Shaping a minibinder against a DUF2911 domain-containing protein

The target is a DUF2911 domain-containing protein, or possibly one domain of it: MKHLLLATFFLAATSLGFAQEKAPKSPEVTVQNKDIKVVYGQPSKRGRVIFGTLEPFGKVWRTGANKATEITFNRNMIFGGKPVKKGTYTLFTIPDPKTWTVILNGKLGQWGAFDYDKNKGEDVLSVKVPRVPLTSSVEKLTFSLPAGAVVMEWDDTKIAVPVK

We start from this 72-residue minibinder: GLSPKEKLEIIKEVVIIAREILQKHKELLKNPEAVAKKAVKKYFKKNKVGKEKKLEIAKLILEFALENEDII

At the site, the binder's first two helices meet target Thr53, Leu54 and Glu55, along with the aromatic Trp111 and Phe114. Its fourth helix and tail reach target Leu54 and form hydrogen bonds with Ser26, Arg46, Arg48, Arg62 and Asn66. All structures and outcomes here are computed predictions, untested by experiment. Each step alters the best design so far, which we call the reference.

We begin with lysine 51 to glutamate and lysine 59 to glutamate. With these, the binder's predicted hold on the target is about the same. Neither position, both in the fourth helix, touches the target steadily before or after, and the reference stays.

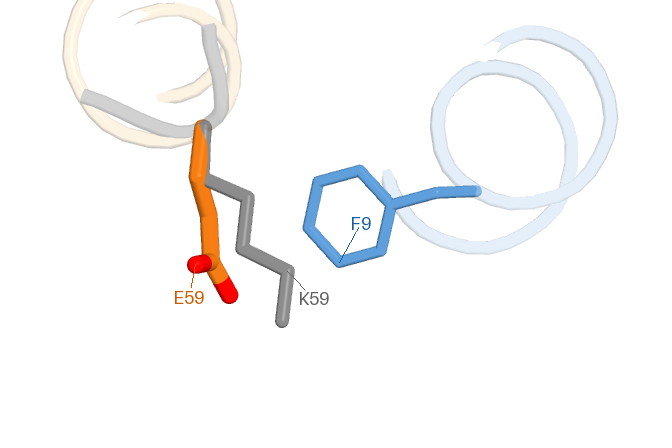
Lysine 59 to glutamate near target Phe9, with the old binder overlaid on the new pose, old side chain gray, new orange and target blue. These views use one predicted model apiece and draw its polar contacts as dashes; the text counts only contacts that most of the models share.

Once leucine 8 to asparagine, glutamine 23 to lysine and lysine 59 to glutamate are introduced, the modelled interaction strengthens. In the first helix, Gln23 lay against target Phe114 and hydrogen-bonded to its backbone; Lys23 instead forms a salt bridge with target Asp117. That charge pairing may help, though it is not tested alone. Binder Asn8 only grazes the target, and Glu59 has no steady partner. All three carry forward.

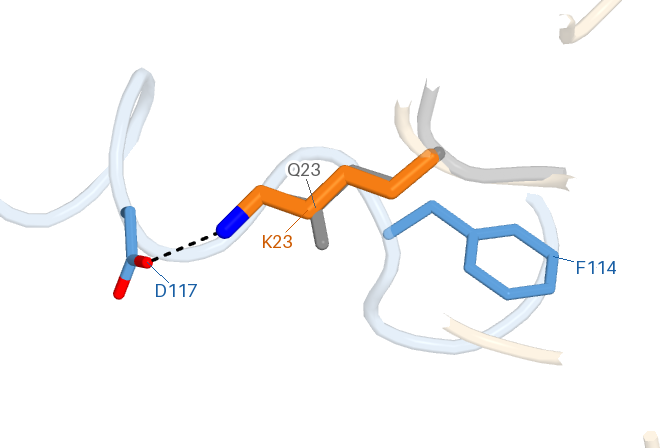
Glutamine 23 to lysine, with target Phe114 and Asp117.

Given leucine 22 to serine and leucine 66 to isoleucine, we would expect diminished binding. Ser22 still meets target Phe114, but a small polar group probably covers that ring less well than leucine. Ile66 gains a backbone hydrogen bond to target Lys25, while binder Val15 loses target Leu54. We keep neither replacement.

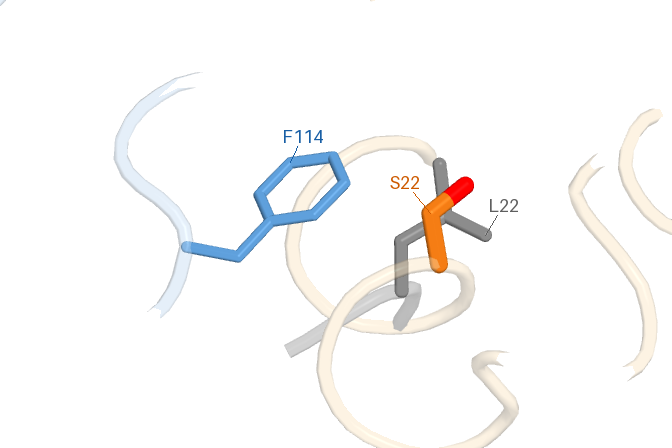
Leucine 22 to serine beside target Phe114.

With phenylalanine 64 to tryptophan and glutamate 67 to glutamine, the binder is expected to bind much less tightly. Position 64 still rests on target Leu54, and position 67 keeps its backbone bond to target Arg46 but loses the one to Lys25. The bulkier ring may fit poorly, or this basic patch may miss the negative charge. Both are dropped.

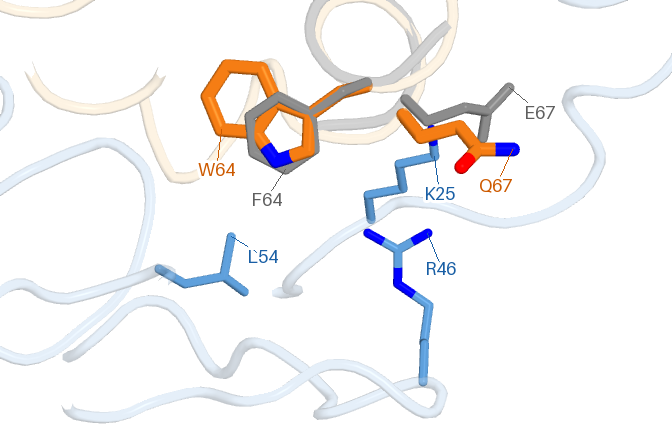
Phenylalanine 64 to tryptophan and glutamate 67 to glutamine, overlaid near target Lys25, Arg46 and Leu54.

In the presence of asparagine 8 to glutamate, arginine 19 to lysine and isoleucine 71 to valine, predicted binding appears greatly diminished. Yet Lys19 keeps arginine's salt bridge to target Glu55, Glu8 hydrogen-bonds to target Thr53, and Val71 settles against target Pro43 and Leu54. The contacts do not explain the loss, and the reference stands.

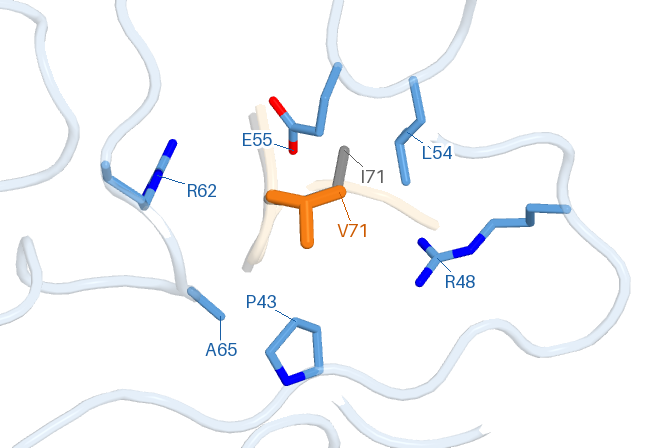
Isoleucine 71 to valine near target Pro43, Leu54 and Arg62.

With asparagine 8 to leucine, asparagine 68 to arginine and aspartate 70 to phenylalanine, the computed hold loosens sharply, and the binder cannot be placed reliably. Asn68 had hydrogen-bonded to target Arg46 and Arg48, and Asp70 to target Ser26. Another arginine and an oily ring plausibly suit this polar, basic region badly. We discard all three.

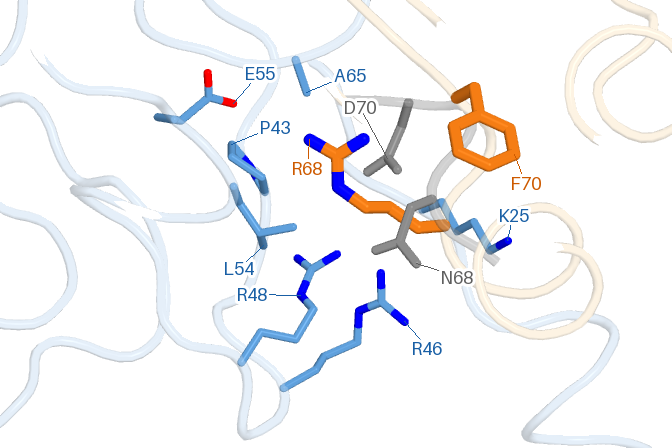
Asparagine 68 to arginine and aspartate 70 to phenylalanine on the earlier pose, near target Lys25, Arg46 and Arg48.

Once valine 15 to phenylalanine, arginine 19 to isoleucine and leucine 29 to phenylalanine are introduced, the predicted interaction weakens greatly, leaving no trustworthy arrangement. The original residues met target Leu54, Glu55 and Trp111, respectively. Isoleucine cannot form the salt bridge, and the rings may crowd the interface. None is kept.

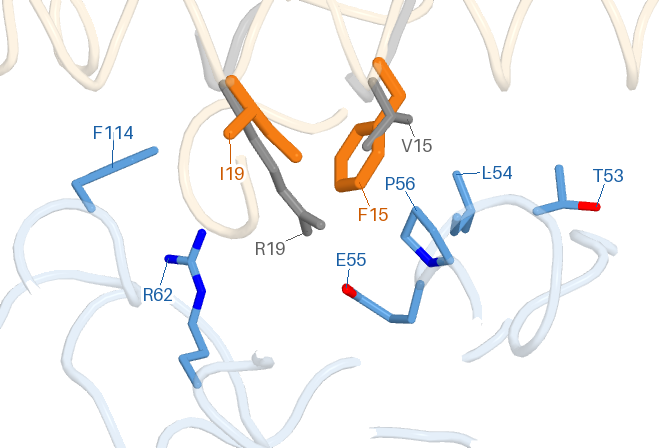
Valine 15 to phenylalanine and arginine 19 to isoleucine on the earlier pose, near target Leu54, Glu55 and Phe114.

Given alanine 18 to methionine and arginine 19 to lysine, we would expect far poorer binding. Position 18 has no steady partner either way. Lys19 pairs with target Glu55 but now leaves Phe114. Both lysine variants have fared badly, suggesting that arginine's broad, flat tip offers something beyond charge. The reference remains.

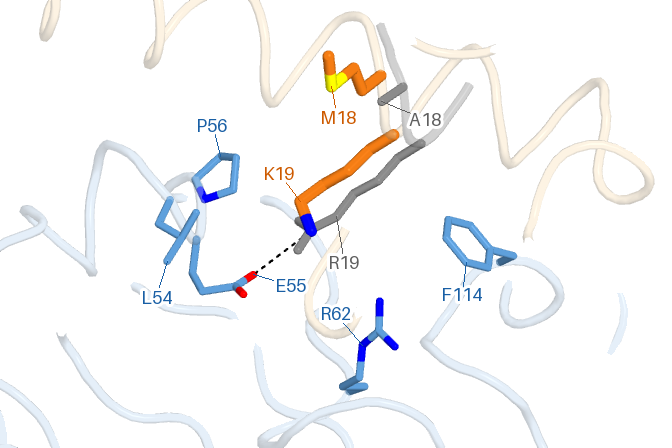
Alanine 18 to methionine and arginine 19 to lysine near target Glu55, Arg62 and Phe114.

With lysine 12 to arginine and isoleucine 71 to valine, the binder is expected to bind more tightly. Arg12 stays against target Thr53, while Val71, in the tail, adds contact with target Leu54 and keeps its backbone bond to Arg62. Binder Asn8 and Ile16 also settle onto target Val49 and Pro56, suggesting a closer overall fit. We keep both, and valine now looks an unlikely cause of the loss in step five.

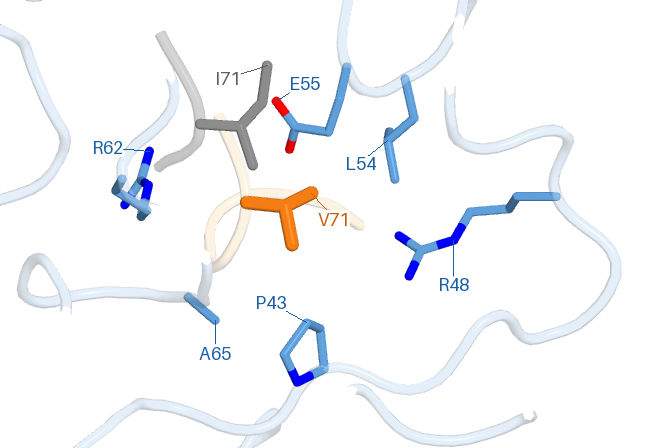
Isoleucine 71 to valine beside target Leu54, Arg62 and Ala65.

In the presence of arginine 19 to asparagine and leucine 62 to isoleucine, modelled binding appears much reduced. Asn19 touches target Lys59 and Phe114, but the salt bridge to Glu55 is gone, a likely cost. The binder shifts, its Arg12 bonding to the backbone of target Gly52 and its Ile16 leaving target Pro56. Binder position 62 has no lasting contact either way. We drop both.

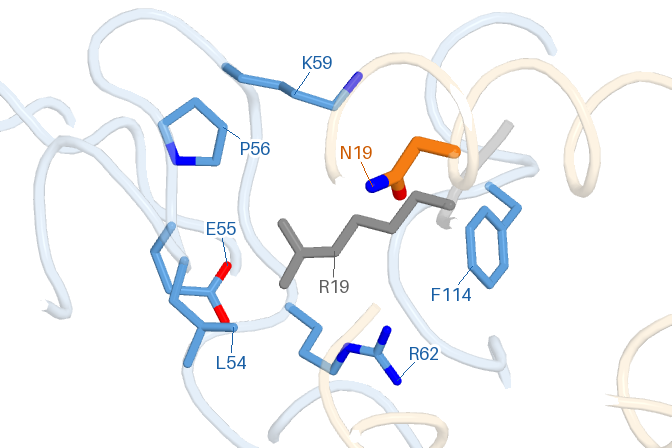
Arginine 19 to asparagine near target Glu55, Lys59 and Phe114.

With lysine 37 to glutamate, valine 40 to alanine and glutamate 69 to methionine, the predicted hold tightens. In the third helix, positions 37 and 40 newly touch target Phe10, while Met69 finds no steady partner. Binder Phe44, Lys51 and Leu55 reach target Leu6, Lys2 and Phe9, although Asn68 loses its bond to target Arg46. Covering this largely hydrophobic target helix might help, but we cannot separate the three replacements. All carry forward.

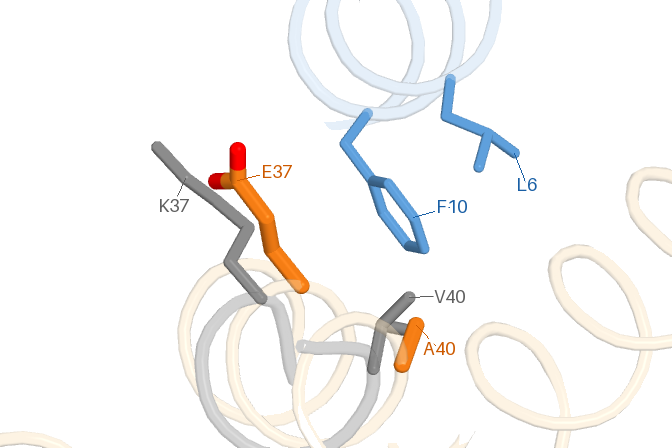
Lysine 37 to glutamate and valine 40 to alanine near target Leu6 and Phe10.

Once lysine 23 to tryptophan, asparagine 68 to threonine and valine 71 to asparagine are introduced, the computed interaction weakens severely, and the binder's placement becomes uncertain. These positions had supplied a salt bridge to target Asp117, a hydrogen bond to target Arg48 and nonpolar contact with target Leu54. Disturbing any of them could matter, and the reference stays.

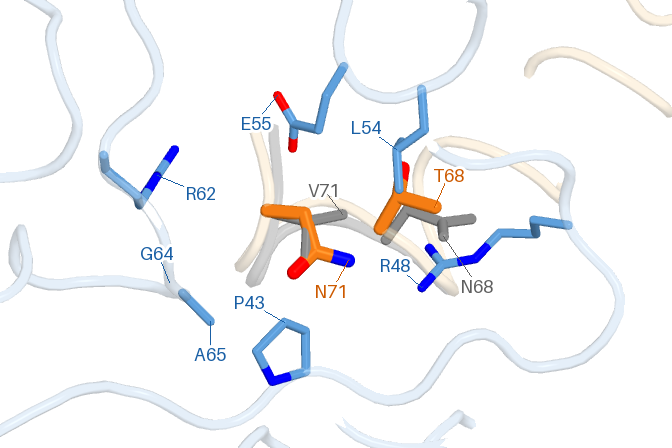
Asparagine 68 to threonine and valine 71 to asparagine near target Arg48, Leu54 and Arg62.

Given lysine 51 to glutamate and leucine 60 to phenylalanine, we would expect improved binding. Position 51 still touches target Lys2, now with a complementary charge but no salt bridge. Phe60, like the leucine, has no steady target contact, but might adjust the binder's own packing, since binder Ile11 now meets target Leu54. Both join the reference.

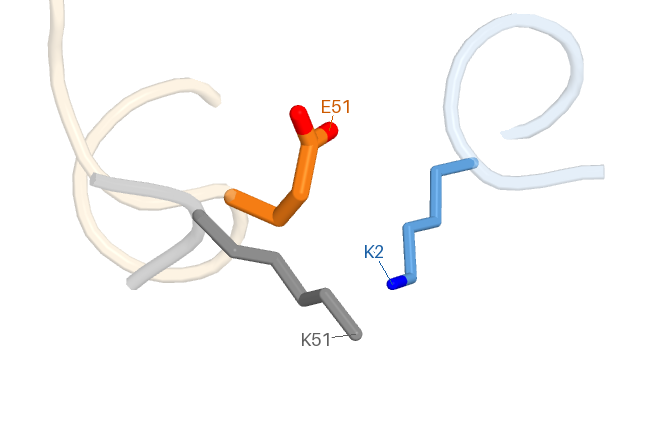
Lysine 51 to glutamate beside target Lys2.

With arginine 12 to threonine and phenylalanine 64 to valine, the binder is expected to bind far less tightly. Thr12 retains target Thr53 but loses the hydrogen bond to the Gly52 backbone, and Val64 no longer reaches target Leu54. Binder Asn8 and Ile11 lose contacts on the same loop. The shorter side chains probably leave it poorly covered, and we keep neither.

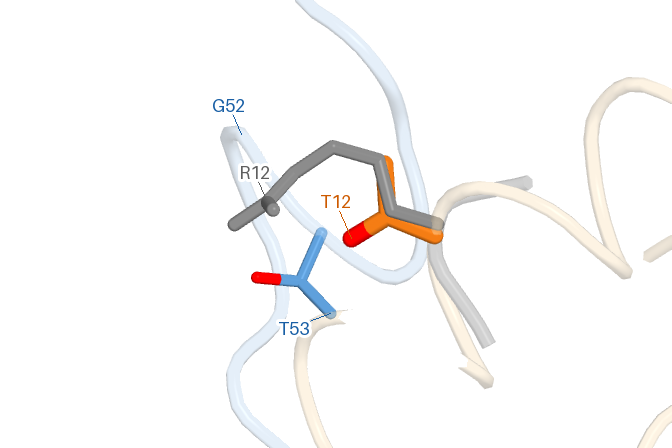
Arginine 12 to threonine, with target Gly52 and Thr53.

In the presence of isoleucine 11 to asparagine, glutamate 37 to valine and aspartate 70 to tyrosine, predicted binding appears drastically diminished, with no dependable pose. Ile11 had covered target Thr53 and Leu54, Glu37 had touched target Phe10, and Asp70 had bonded to target Ser26. A ring at 70 is again suspect, as is polarity at 11. All are discarded.

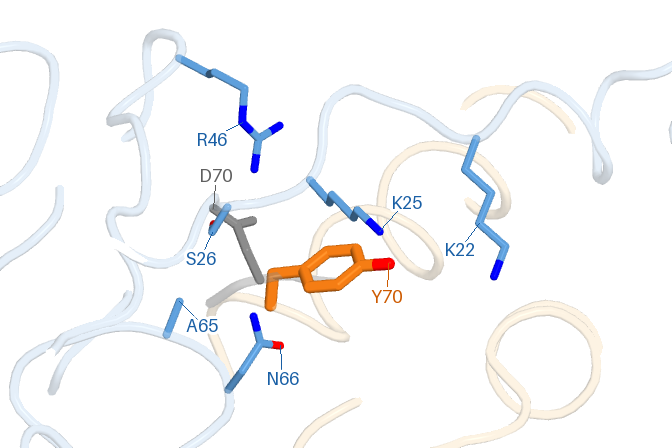
Aspartate 70 to tyrosine near target Lys25, Ser26 and Asn66.

With glutamate 37 to lysine, alanine 40 to valine and glutamate 51 to lysine, the modelled hold is essentially unchanged. Restoring these starting residues removes their contacts with target Phe10 and Lys2, so those contacts apparently matter little. The earlier gains may owe more to binder Met69 and Phe60, though neither is tested alone. The reference stands.

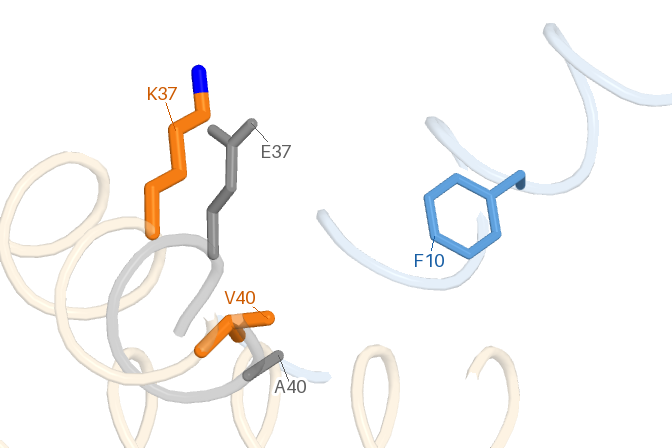
Glutamate 37 to lysine and alanine 40 to valine near target Phe10.

Once glutamate 33 to methionine, glutamate 67 to tyrosine and aspartate 70 to glutamine are introduced, the predicted interaction weakens. Met33 spreads over target Phe10, Ala13 and Thr14, and Gln70 makes new hydrogen bonds, but Tyr67 gives up salt bridges to target Lys22 and Lys25. Removing two acids beside those lysines plausibly outweighs the gains. None is kept.

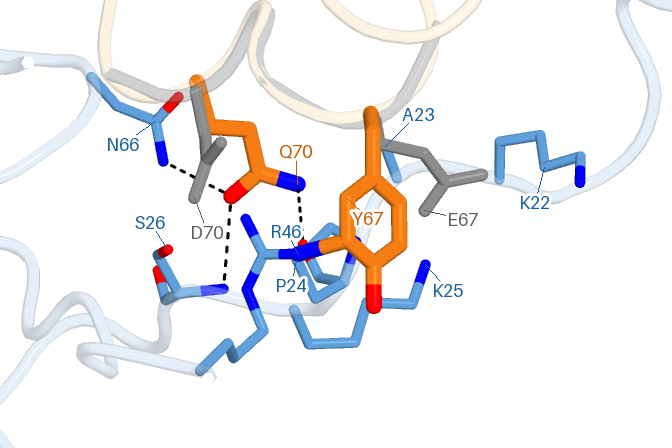
Glutamate 67 to tyrosine and aspartate 70 to glutamine near target Lys22, Lys25 and Asn66.

Given arginine 12 to tyrosine, valine 15 to tryptophan and arginine 19 to methionine, we would expect much weaker binding, and no reliable complex emerges. The arginines that bonded to target Gly52 and Glu55 are gone, and tryptophan may be too large for valine's place against target Pro56. We drop these too.

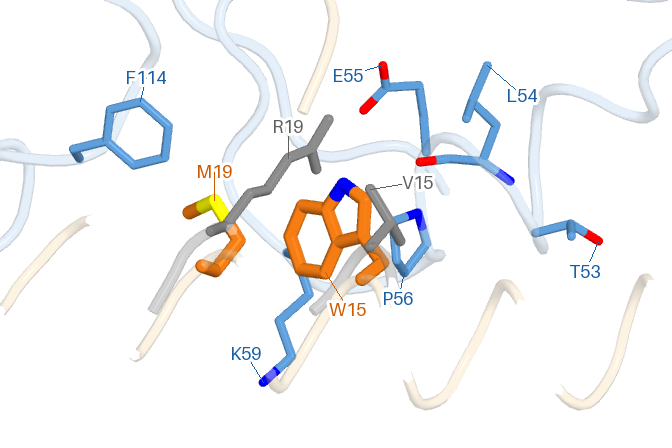
Valine 15 to tryptophan and arginine 19 to methionine on the earlier pose, near target Glu55, Pro56 and Phe114.

The best design is therefore the one from step thirteen, with a confidently modelled interface and far better predicted binding than the start. It carries the new residues Asn8, Arg12, Lys23, Glu37, Ala40, Glu51, Glu59, Phe60, Met69 and Val71: GLSPKEKNEIIREVVIIAREILKKHKELLKNPEAVAEKAAKKYFKKNKVGEEKKLEIAEFILEFALENMDVI

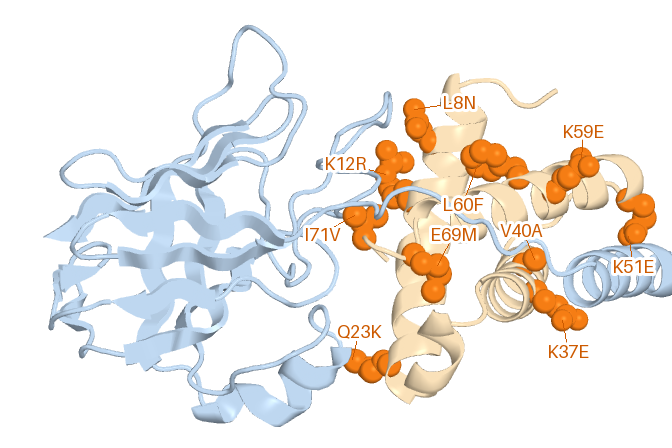
The final complex, target pale blue and binder pale orange, with side chains changed from the start as orange spheres.

So what does this target want? On the binder's first helix, the predictions favor arginine at 19 against target Glu55 and Phe114, arginine at 12 reaching target Gly52, and lysine at 23 facing target Asp117. They favor nonpolar residues of moderate size, with binder Ile11, Val15, Ile16, Phe64 and Val71 around target Leu54 and Pro56, and Leu22 on target Phe114. Near the tail, they favor binder Glu67, Asn68 and Asp70, acidic or polar partners for the target's basic loops. The contacts from binder positions 37, 40 and 51 seem dispensable.

Because the replacements came in groups, these preferences are inferences. Still, the predictions argue against giving up Arg19, putting aromatic rings at 15 or 70, enlarging or shrinking Phe64, and making positions 11, 22 or 71 polar.